# Mutating a nanobody against an Entamoeba EF-1-gamma domain protein

The target was an EF-1-gamma C-terminal domain-containing protein from Entamoeba, possibly a single domain of it. The site examined combined helices, loops and a strand near the end of the chain.

Target sequence: MTEQEKVATETAEAEAPKVEFNLESWKRLYCNSEITESIPWFFEHFDSEHFTIWFSKYNTPVEMPQRFMVNNLVGGTIQRLDSLSRNGFGSILIFGEQSPYEIEALWVFTGHELPKEFTDCADTECYDTRKMDLNNEADKVIIKEFLAWEGDFGGRKNPDGRLFK

The binder was a nanobody, initially without a reliable position on the target.

Starting sequence: QVQLVESGGALVQPGGSLRLSCAASGFTVKSSSTRWYRQAPGKEREWVAGIMAIGGRKSYEDSVEGRFTISRDDARNTVYLQMNSLKPEDTAVYYCAASFVGKDFYDNPYWGQGTQVTVSS

Folding the sequences together gives this model.
Amino acid sequence: MTEQEKVATETAEAEAPKVEFNLESWKRLYCNSEITESIPWFFEHFDSEHFTIWFSKYNTPVEMPQRFMVNNLVGGTIQRLDSLSRNGFGSILIFGEQSPYEIEALWVFTGHELPKEFTDCADTECYDTRKMDLNNEADKVIIKEFLAWEGDFGGRKNPDGRLFK
Amino acid sequence: QVQLVESGGALVQPGGSLRLSCAASGFTVKSSSTRWYRQAPGKEREWVAGIMAIGGRKSYEDSVEGRFTISRDDARNTVYLQMNSLKPEDTAVYYCAASFVGKDFYDNPYWGQGTQVTVSS
């Protein structure tokens, strides 16, 4: 046996695949684990080559009488995006104790662009959406806060929310 | 089974103090965000204070900041609300709530049954 054949065999065995990031594994972990486990795992395993992270802000003040109505509005949007459930994940938060409210959302999608189903949805026209950058510390803070549903949120407190999964 | 039980509500005079307790079972208070709410008669339930799961950072509604302190005892699996310098405006039923991001259909908080705080002379 040559030196290279021996090393190649041992290297192949020592390089057994690690758990790869995908939305199914992420959603399963997120639903079944505490945020103190799932959120570090997300950052450790996120695959920026195949997935992208996006941030949406509702582009006008939300002037509904009650916060639960804003929650229902968000629920309707999530229903209309149902075709993306296999290839998407979202965390949508509602801020404000009284009207007007704010809605902001974190999204994770397969691919490098917003999905056509997202951009074709009339509901998403009410949001300004940008790609997030994991090399930007401010963006990493937002991602962590929106996955954990806790943090400073730029000075806003006590969000309500829904998940898209 | 997740359960939250508030206690410590009482009738007190203005300027007095109370300590409310929120005993949790079915989950670990260290690993979830816990918050206190209150509801006065004829008013909507309002957020009062919160303590974060990660890092344990505390936050308060403006009208209670400096007077109320939220805290967490991991060993007893209990969250507290220390209320000092109580005012008649603090009269309400106080509820604790915990939410578990990523759980099933809706990420709805679990609520306790509430404890009555009455501040009157």
């Amino acid at each position: 046996m040559t030196e290279q054949e021996k090393v190649a065999t041992e290297t192949a065995e020592a390089e057994a695949p690690k758990v790869e990031f995908n939305l199914e594994s992420w959603k399963r972990l997120y639903c079944n684990s505490e945020i103190t486990e799932s959120i570090p795992w997300f950052f450790e395993h996120f695959d920026s080559e195949h997935f992208t992270i996006w941030f949406s802000k509702y582009n006008t003040p939300v002037e509904m009488p009650q916060r639960f109505m804003v929650n229902n509005l968000v629920g309707g949007t999530i229903q209309r995006l149902d075709s993306l459930s296999r290839n998407g994940f979202g965390s949508i938060l509602i801020f404000g104790e009284q009207s007007p409210y704010e809605i902001e959302a974190l999204w994770v999608f397969t691919g490098h662009e917003l999905p056509k189903e997202f951009t074709d949805c009339a509901d998403t026209e009410c949001y300004d959406t940008r790609k997030m950058d994991l090399n930007n510390e401010a963006d990493k803070v937002i991602i962590k806060e929106f996955l954990a549903w806790e943090g400073d949120f730029g000075g806003r407190k006590n969000p309500d929310g829904r998940l898209f999964k | 089974q997740v359960q939250l039980v508030e206690s410590g509500g009482a009738l007190v005079q203005p300027g007095g103090s109370l300590r409310l307790s929120c005993a949790a079972s079915g989950f670990t208070v260290k690993s979830s965000s816990t918050r206190w709410y209150r509801q006065a008669p004829g008013k909507e339930r309002e957020w009062v204070a919160g303590i974060m799961a990660i890092g344990g950072r505390k936050s308060y509604e403006d009208s209670v900041e400096g007077r109320f302190t939220i805290s967490r005892d991991d060993a007893r699996n209990t969250v507290y609300l220390q209320m000092n310098s109580l005012k008649p405006e603090d009269t309400a039923v106080y509820y604790c709530a915990a939410s578990f991001v990523g759980k099933d259909f809706y990420d709805n908080p679990y609520w306790g049954q509430g404890t009555q705080v009455t501040v009157s002379s």

All structures and binding effects here came from computation rather than measurement. Residues are numbered sequentially along each chain, not by an antibody scheme.

## Trial 1: I54L+V101L

Introduced into the binder, I54L+V101L lowered the predicted affinity. These mutations, in the binding loops CDR2 and CDR3, changed side-chain shape while keeping hydrophobic character. Neither design could be placed reliably, so no contacts explained the loss. The starting design remained the running best.

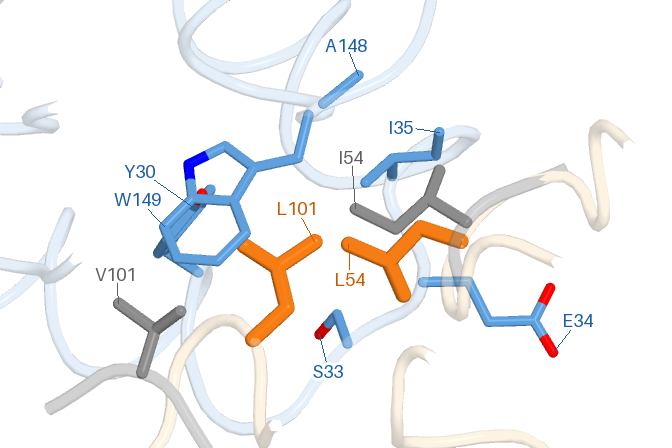
I54L+V101L is overlaid near target Tyr30, Ile35 and Trp149, with old side chains gray, new ones orange and target residues blue. The close-ups each come from a single predicted structure, whose polar contacts are dashed; a bond that most other predictions lack is treated as absent in the text.

## Trial 2: M52G+G102R

When M52G+G102R was introduced, the modelled complex was tighter. The binder now took up a credible position, with Arg102 in CDR3 against target Cys31 and Gly52 in CDR2 grazing target Glu150. Removing bulk from one loop and adding reach to another may both have helped, but their effects were not separated. Both mutations were carried forward.

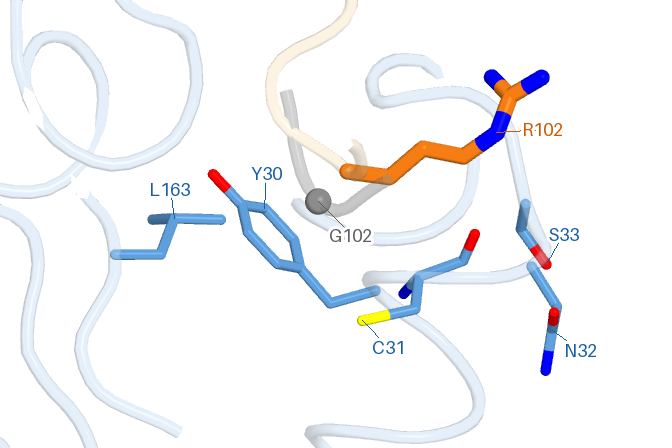
G102R is shown with target Tyr30, Cys31, Asn32, Ser33 and Leu163.

## Trial 3: D107P

The D107P variant was roughly neutral for predicted affinity. In CDR3, Asp107 had no lasting partner, whereas proline rested against target Trp149 and Arg162. Binder Arg35 gained a hydrogen bond to the backbone of target Pro159, but binder Ala53 left target Ile35. The gains and the loss perhaps cancelled, and Asp107 stayed.

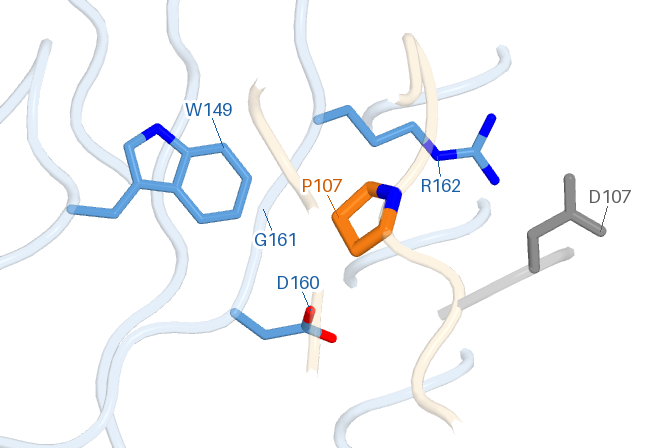
D107P is overlaid beside target Trp149, Asp160, Gly161 and Arg162.

## Trial 4: V101I

V101I was predicted to be about neutral for binding, relative to the running best. Valine and isoleucine at this CDR3 position both lay against target Tyr30 and Trp149. The extra carbon apparently added little against those aromatic rings, and valine was retained.

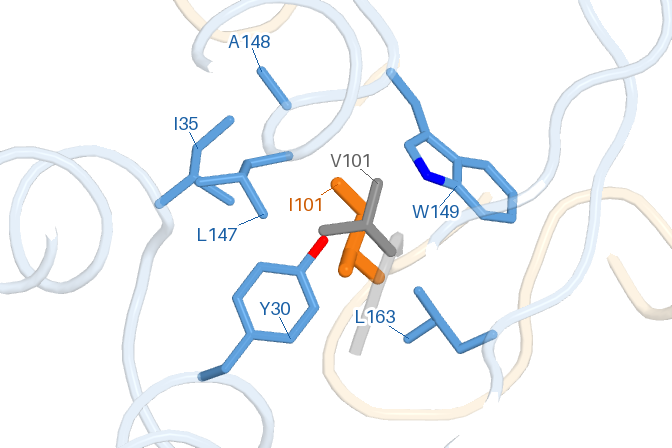
V101I is shown among target Tyr30, Ile35, Trp149 and Leu163.

## Trial 5: D104S

With D104S, the resulting nanobody was a tighter predicted binder than the running best. Asp104 in CDR3 had made no stable contact, while serine hydrogen-bonded to target Asn71 and Asp160. New hydrogen bonds also joined binder Arg35 to the target Pro159 backbone and the binder Phe105 backbone to target Asp160, and binder Tyr106 met target Arg67. Meanwhile, binder Val101 left target Tyr30 and Trp149, and Phe105 left target Arg162.

Removing a negative charge may have eased the loop's approach to the acidic Asp160. D104S was carried forward.

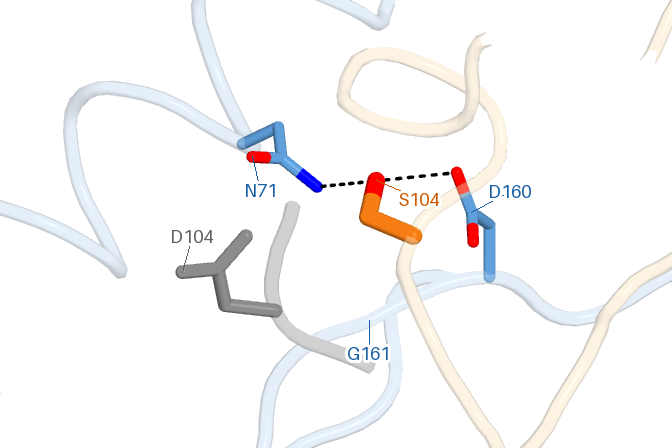
D104S is overlaid near target Asn71, Asp160 and Gly161.

## Trial 6: G52N

Placed in the binder, G52N compromised the computed affinity. Asparagine pressed against target Glu150, which glycine had only brushed, and binder Tyr106 lost its packing against target Asp160. Added contact need not help: CDR2 may have had too little room here for a side chain. Gly52 stayed.

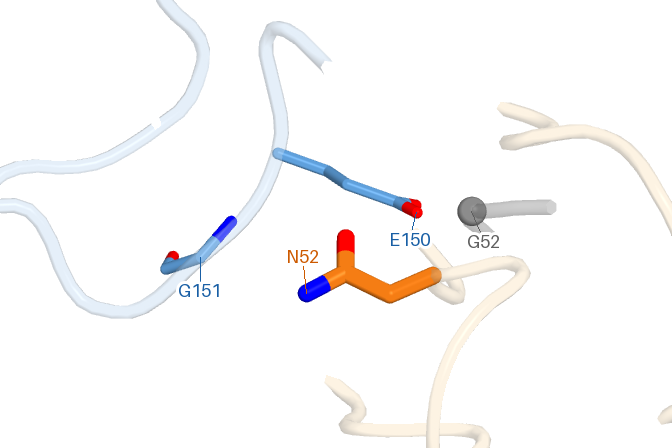
G52N is shown beside target Glu150 and Gly151.

## Trial 7: R35T

When R35T was introduced, the predicted complex was far weaker. Arg35 in CDR1 had packed against target Asn158 and hydrogen-bonded to it and to the Pro159 backbone. With threonine, the binder had no dependable placement. The short side chain probably could not span the gap that arginine had bridged, and Arg35 was kept.

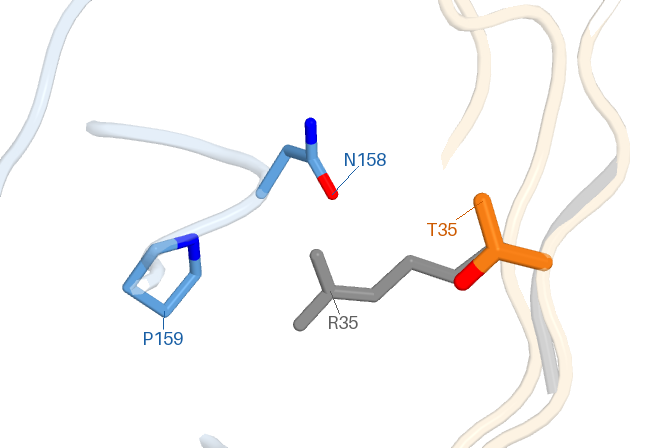
R35T is overlaid near target Asn158 and Pro159.

## Trial 8: R57K

In the modelled complex, R57K was an essentially affinity-neutral change. Like arginine, lysine at this CDR2 position lay against target Gly151 and Asp152 and formed a salt bridge with the latter, suggesting that either positive side chain would serve. Binder Tyr106 lost contact with target Arg67 and Asp160 at no evident cost. Arg57 stayed.

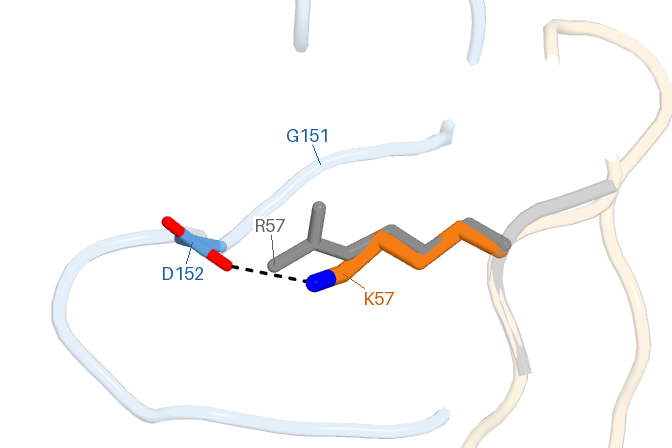
R57K is shown with target Gly151 and Asp152.

## Trial 9: R35Q+G52Y

R35Q+G52Y was predicted to be strongly detrimental to binding, relative to the running best. No trustworthy arrangement of the complex remained. Glutamine lacked the charge and reach that arginine had offered target Asn158 and Pro159, while tyrosine put a ring where glycine had skimmed target Glu150. Either or both could have been responsible, and neither was kept.

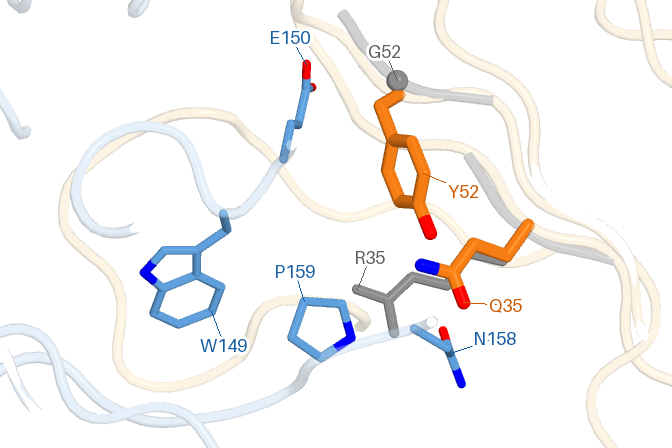
R35Q+G52Y is overlaid among target Trp149, Glu150, Asn158 and Pro159.

## Trial 10: Y106W

Y106W produced a looser predicted binder than the running best. Tyr106 in CDR3 had touched target Arg67, Asn71 and Asp160. Tryptophan kept these partners, added target Phe68 and hydrogen-bonded through its backbone to Asp160. Elsewhere, binder Val101 reached target Ile35 and binder Arg102 hydrogen-bonded to the target Cys31 backbone, while binder Arg57 lost its packing against target Asp152. These changes, mostly gains, did not explain the decline. Tyr106 stayed.

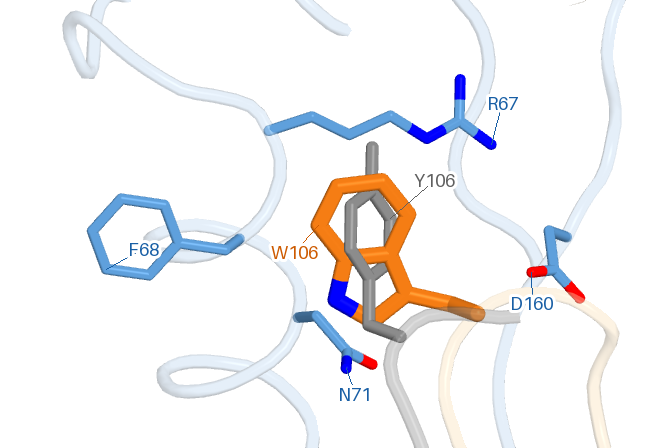
Y106W is shown with target Arg67, Phe68, Asn71 and Asp160.

## Trial 11: G52H

Introduced into the binder, G52H sharply reduced the expected affinity. Glycine had lightly touched target Glu150, but with histidine the binder could no longer be positioned reliably. Alongside the asparagine and tyrosine variants, this suggested a cramped spot that tolerated rings especially poorly. Gly52 was retained.

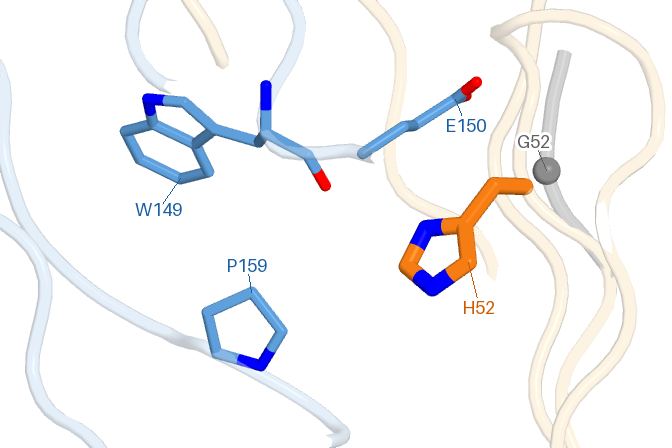
G52H is overlaid near target Trp149, Glu150 and Pro159.

## Trial 12: V101I

When V101I was introduced again, now alongside Ser104, the modelled complex was about as tight as before. Valine had contacted target Cys31, whereas isoleucine met target Trp149 as the binder shifted. The binder Phe105 backbone lost its hydrogen bond to target Asp160, and binder Tyr106 left target Arg67. The new hydrophobic contact may have offset those losses. Val101 stayed.

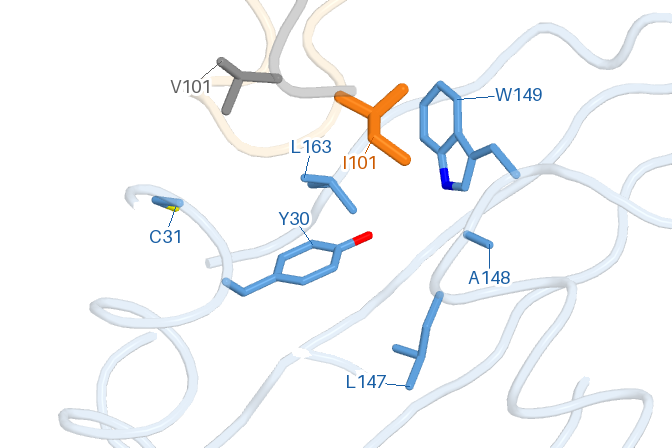
V101I is shown among target Tyr30, Cys31, Trp149 and Leu163.

## Trial 13: S104V

The S104V variant was close to neutral for computed affinity. Valine gave up serine's hydrogen bonds to target Asn71 and Asp160 and only grazed target Lys165. The binder moved, bringing its Val101 onto target Trp149 and breaking hydrogen bonds from its Ser31, Arg35 and Phe105 to target Glu34, Pro159 and Asp160, respectively.

Since valine did about as well, the earlier benefit of D104S may have owed more to losing aspartate than to gaining a hydroxyl. Ser104 was kept.

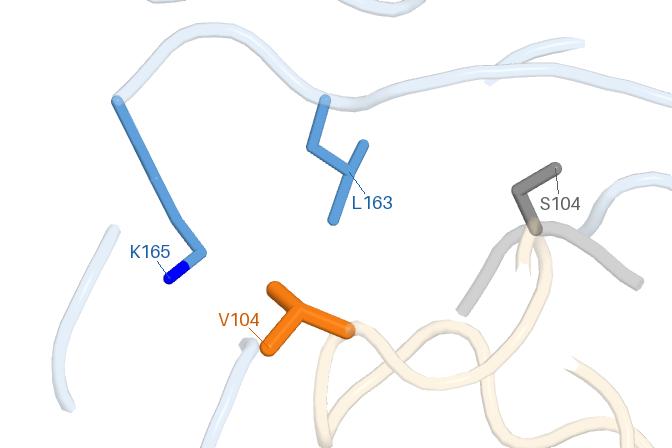
S104V is overlaid beside target Leu163 and Lys165.

## Trial 14: I54W

I54W was predicted to be detrimental to binding, relative to the running best. Ile54 in CDR2 had nestled against target Ile35 and Glu150, with its backbone hydrogen-bonded to Glu150. Tryptophan touched target Ile35 and Thr36 but lost Glu150, and binder Ser31 no longer packed against target Glu34. The large ring probably displaced the loop from its polar partner. Ile54 stayed.

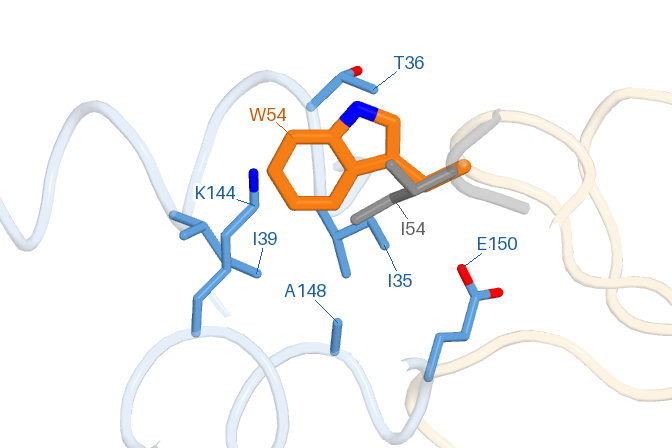
I54W is shown with target Ile35, Thr36, Ala148 and Glu150.

## Trial 15: R102L

With R102L, the nanobody was a far looser predicted binder than the running best. Arg102 had hydrogen-bonded to target Tyr30, including its backbone, and lain against target Tyr30, Ile35 and Trp149. The leucine variant found no convincing placement. This patch seemed to need arginine's long carbon chain and polar tip together, and leucine offered no side-chain hydrogen bonds. Arg102 was kept.

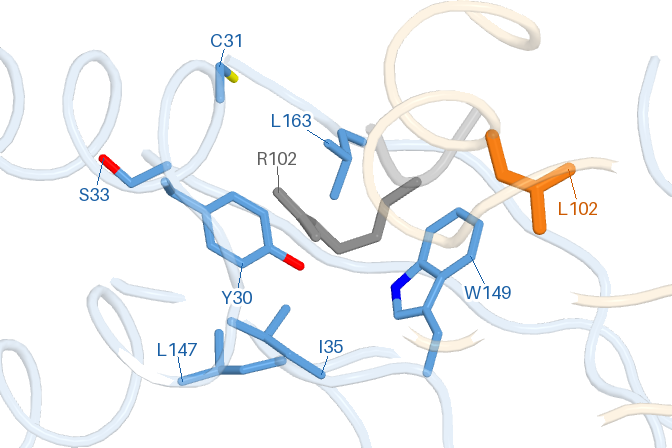
R102L is shown among target Tyr30, Cys31, Ile35 and Trp149.

## Trial 16: F105G

Introduced into the binder, F105G greatly improved the predicted affinity. Phe105 in CDR3 had engaged target Asp160 through packing and a backbone hydrogen bond. The binder now shifted, and Gly105 hydrogen-bonded backbone to backbone with target Leu163. Binder Val101 gained target Trp149, while binder Arg102 bonded to the target Ser33 backbone and, through its own backbone, to target Lys165. Binder Arg35 lost its bond to target Pro159, and binder Tyr106 left target Arg67 and Asp160.

Glycine's small size and flexibility plausibly let CDR3 lie along the target's strand. F105G was carried forward.

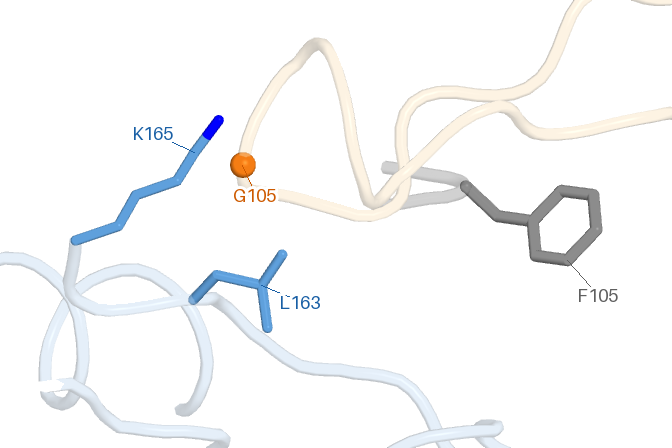
F105G is overlaid near target Leu163 and Lys165.

## The resulting design

The best design overall carried M52G+G102R+D104S+F105G. It was predicted to bind far better than the start, with a confidently modelled interface.

Final sequence: QVQLVESGGALVQPGGSLRLSCAASGFTVKSSSTRWYRQAPGKEREWVAGIGAIGGRKSYEDSVEGRFTISRDDARNTVYLQMNSLKPEDTAVYYCAASFVRKSGYDNPYWGQGTQVTVSS

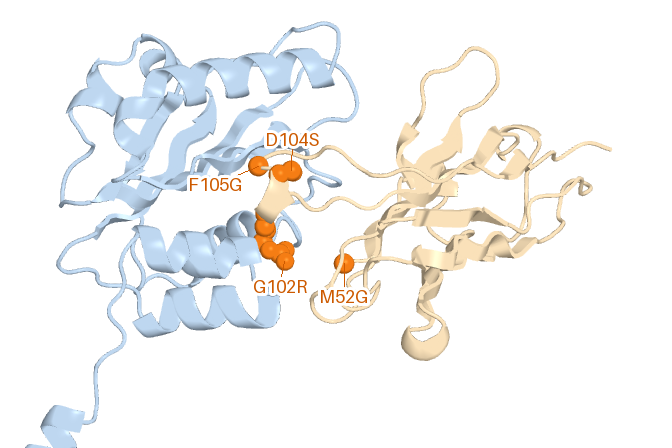
The whole final complex is shown with the target pale blue, the binder pale orange and side chains differing from the start as orange spheres.

## What this target wants from a binder

The predictions favored a CDR3 that paired with the target's terminal strand through its backbone: binder Gly105 with target Leu163, and binder Asp107 with target Gly161, despite the like charge of nearby target Asp160. They also favored arginine at binder position 102, reaching target Tyr30, Ser33 and Ile35, valine or isoleucine at 101 near target Trp149, and a small uncharged residue at 104.

In CDR2, they favored glycine at 52, isoleucine at 54 against target Ile35 with its backbone bonded to target Glu150, and a positive side chain at 57 for target Asp152. The binder's framework added contacts that no mutation tested, with Trp47, Tyr60, Asp62 and Glu65 gathered around target Lys157, the acidic pair forming salt bridges.

The predictions argued against added bulk at binder position 52, tryptophan at 54 or 106, aspartate at 104, phenylalanine at 105 and leucine at 102. Shortening binder Arg35 was also costly, although this was tested before F105G shifted the binder, and Arg35 was not among the final contacts.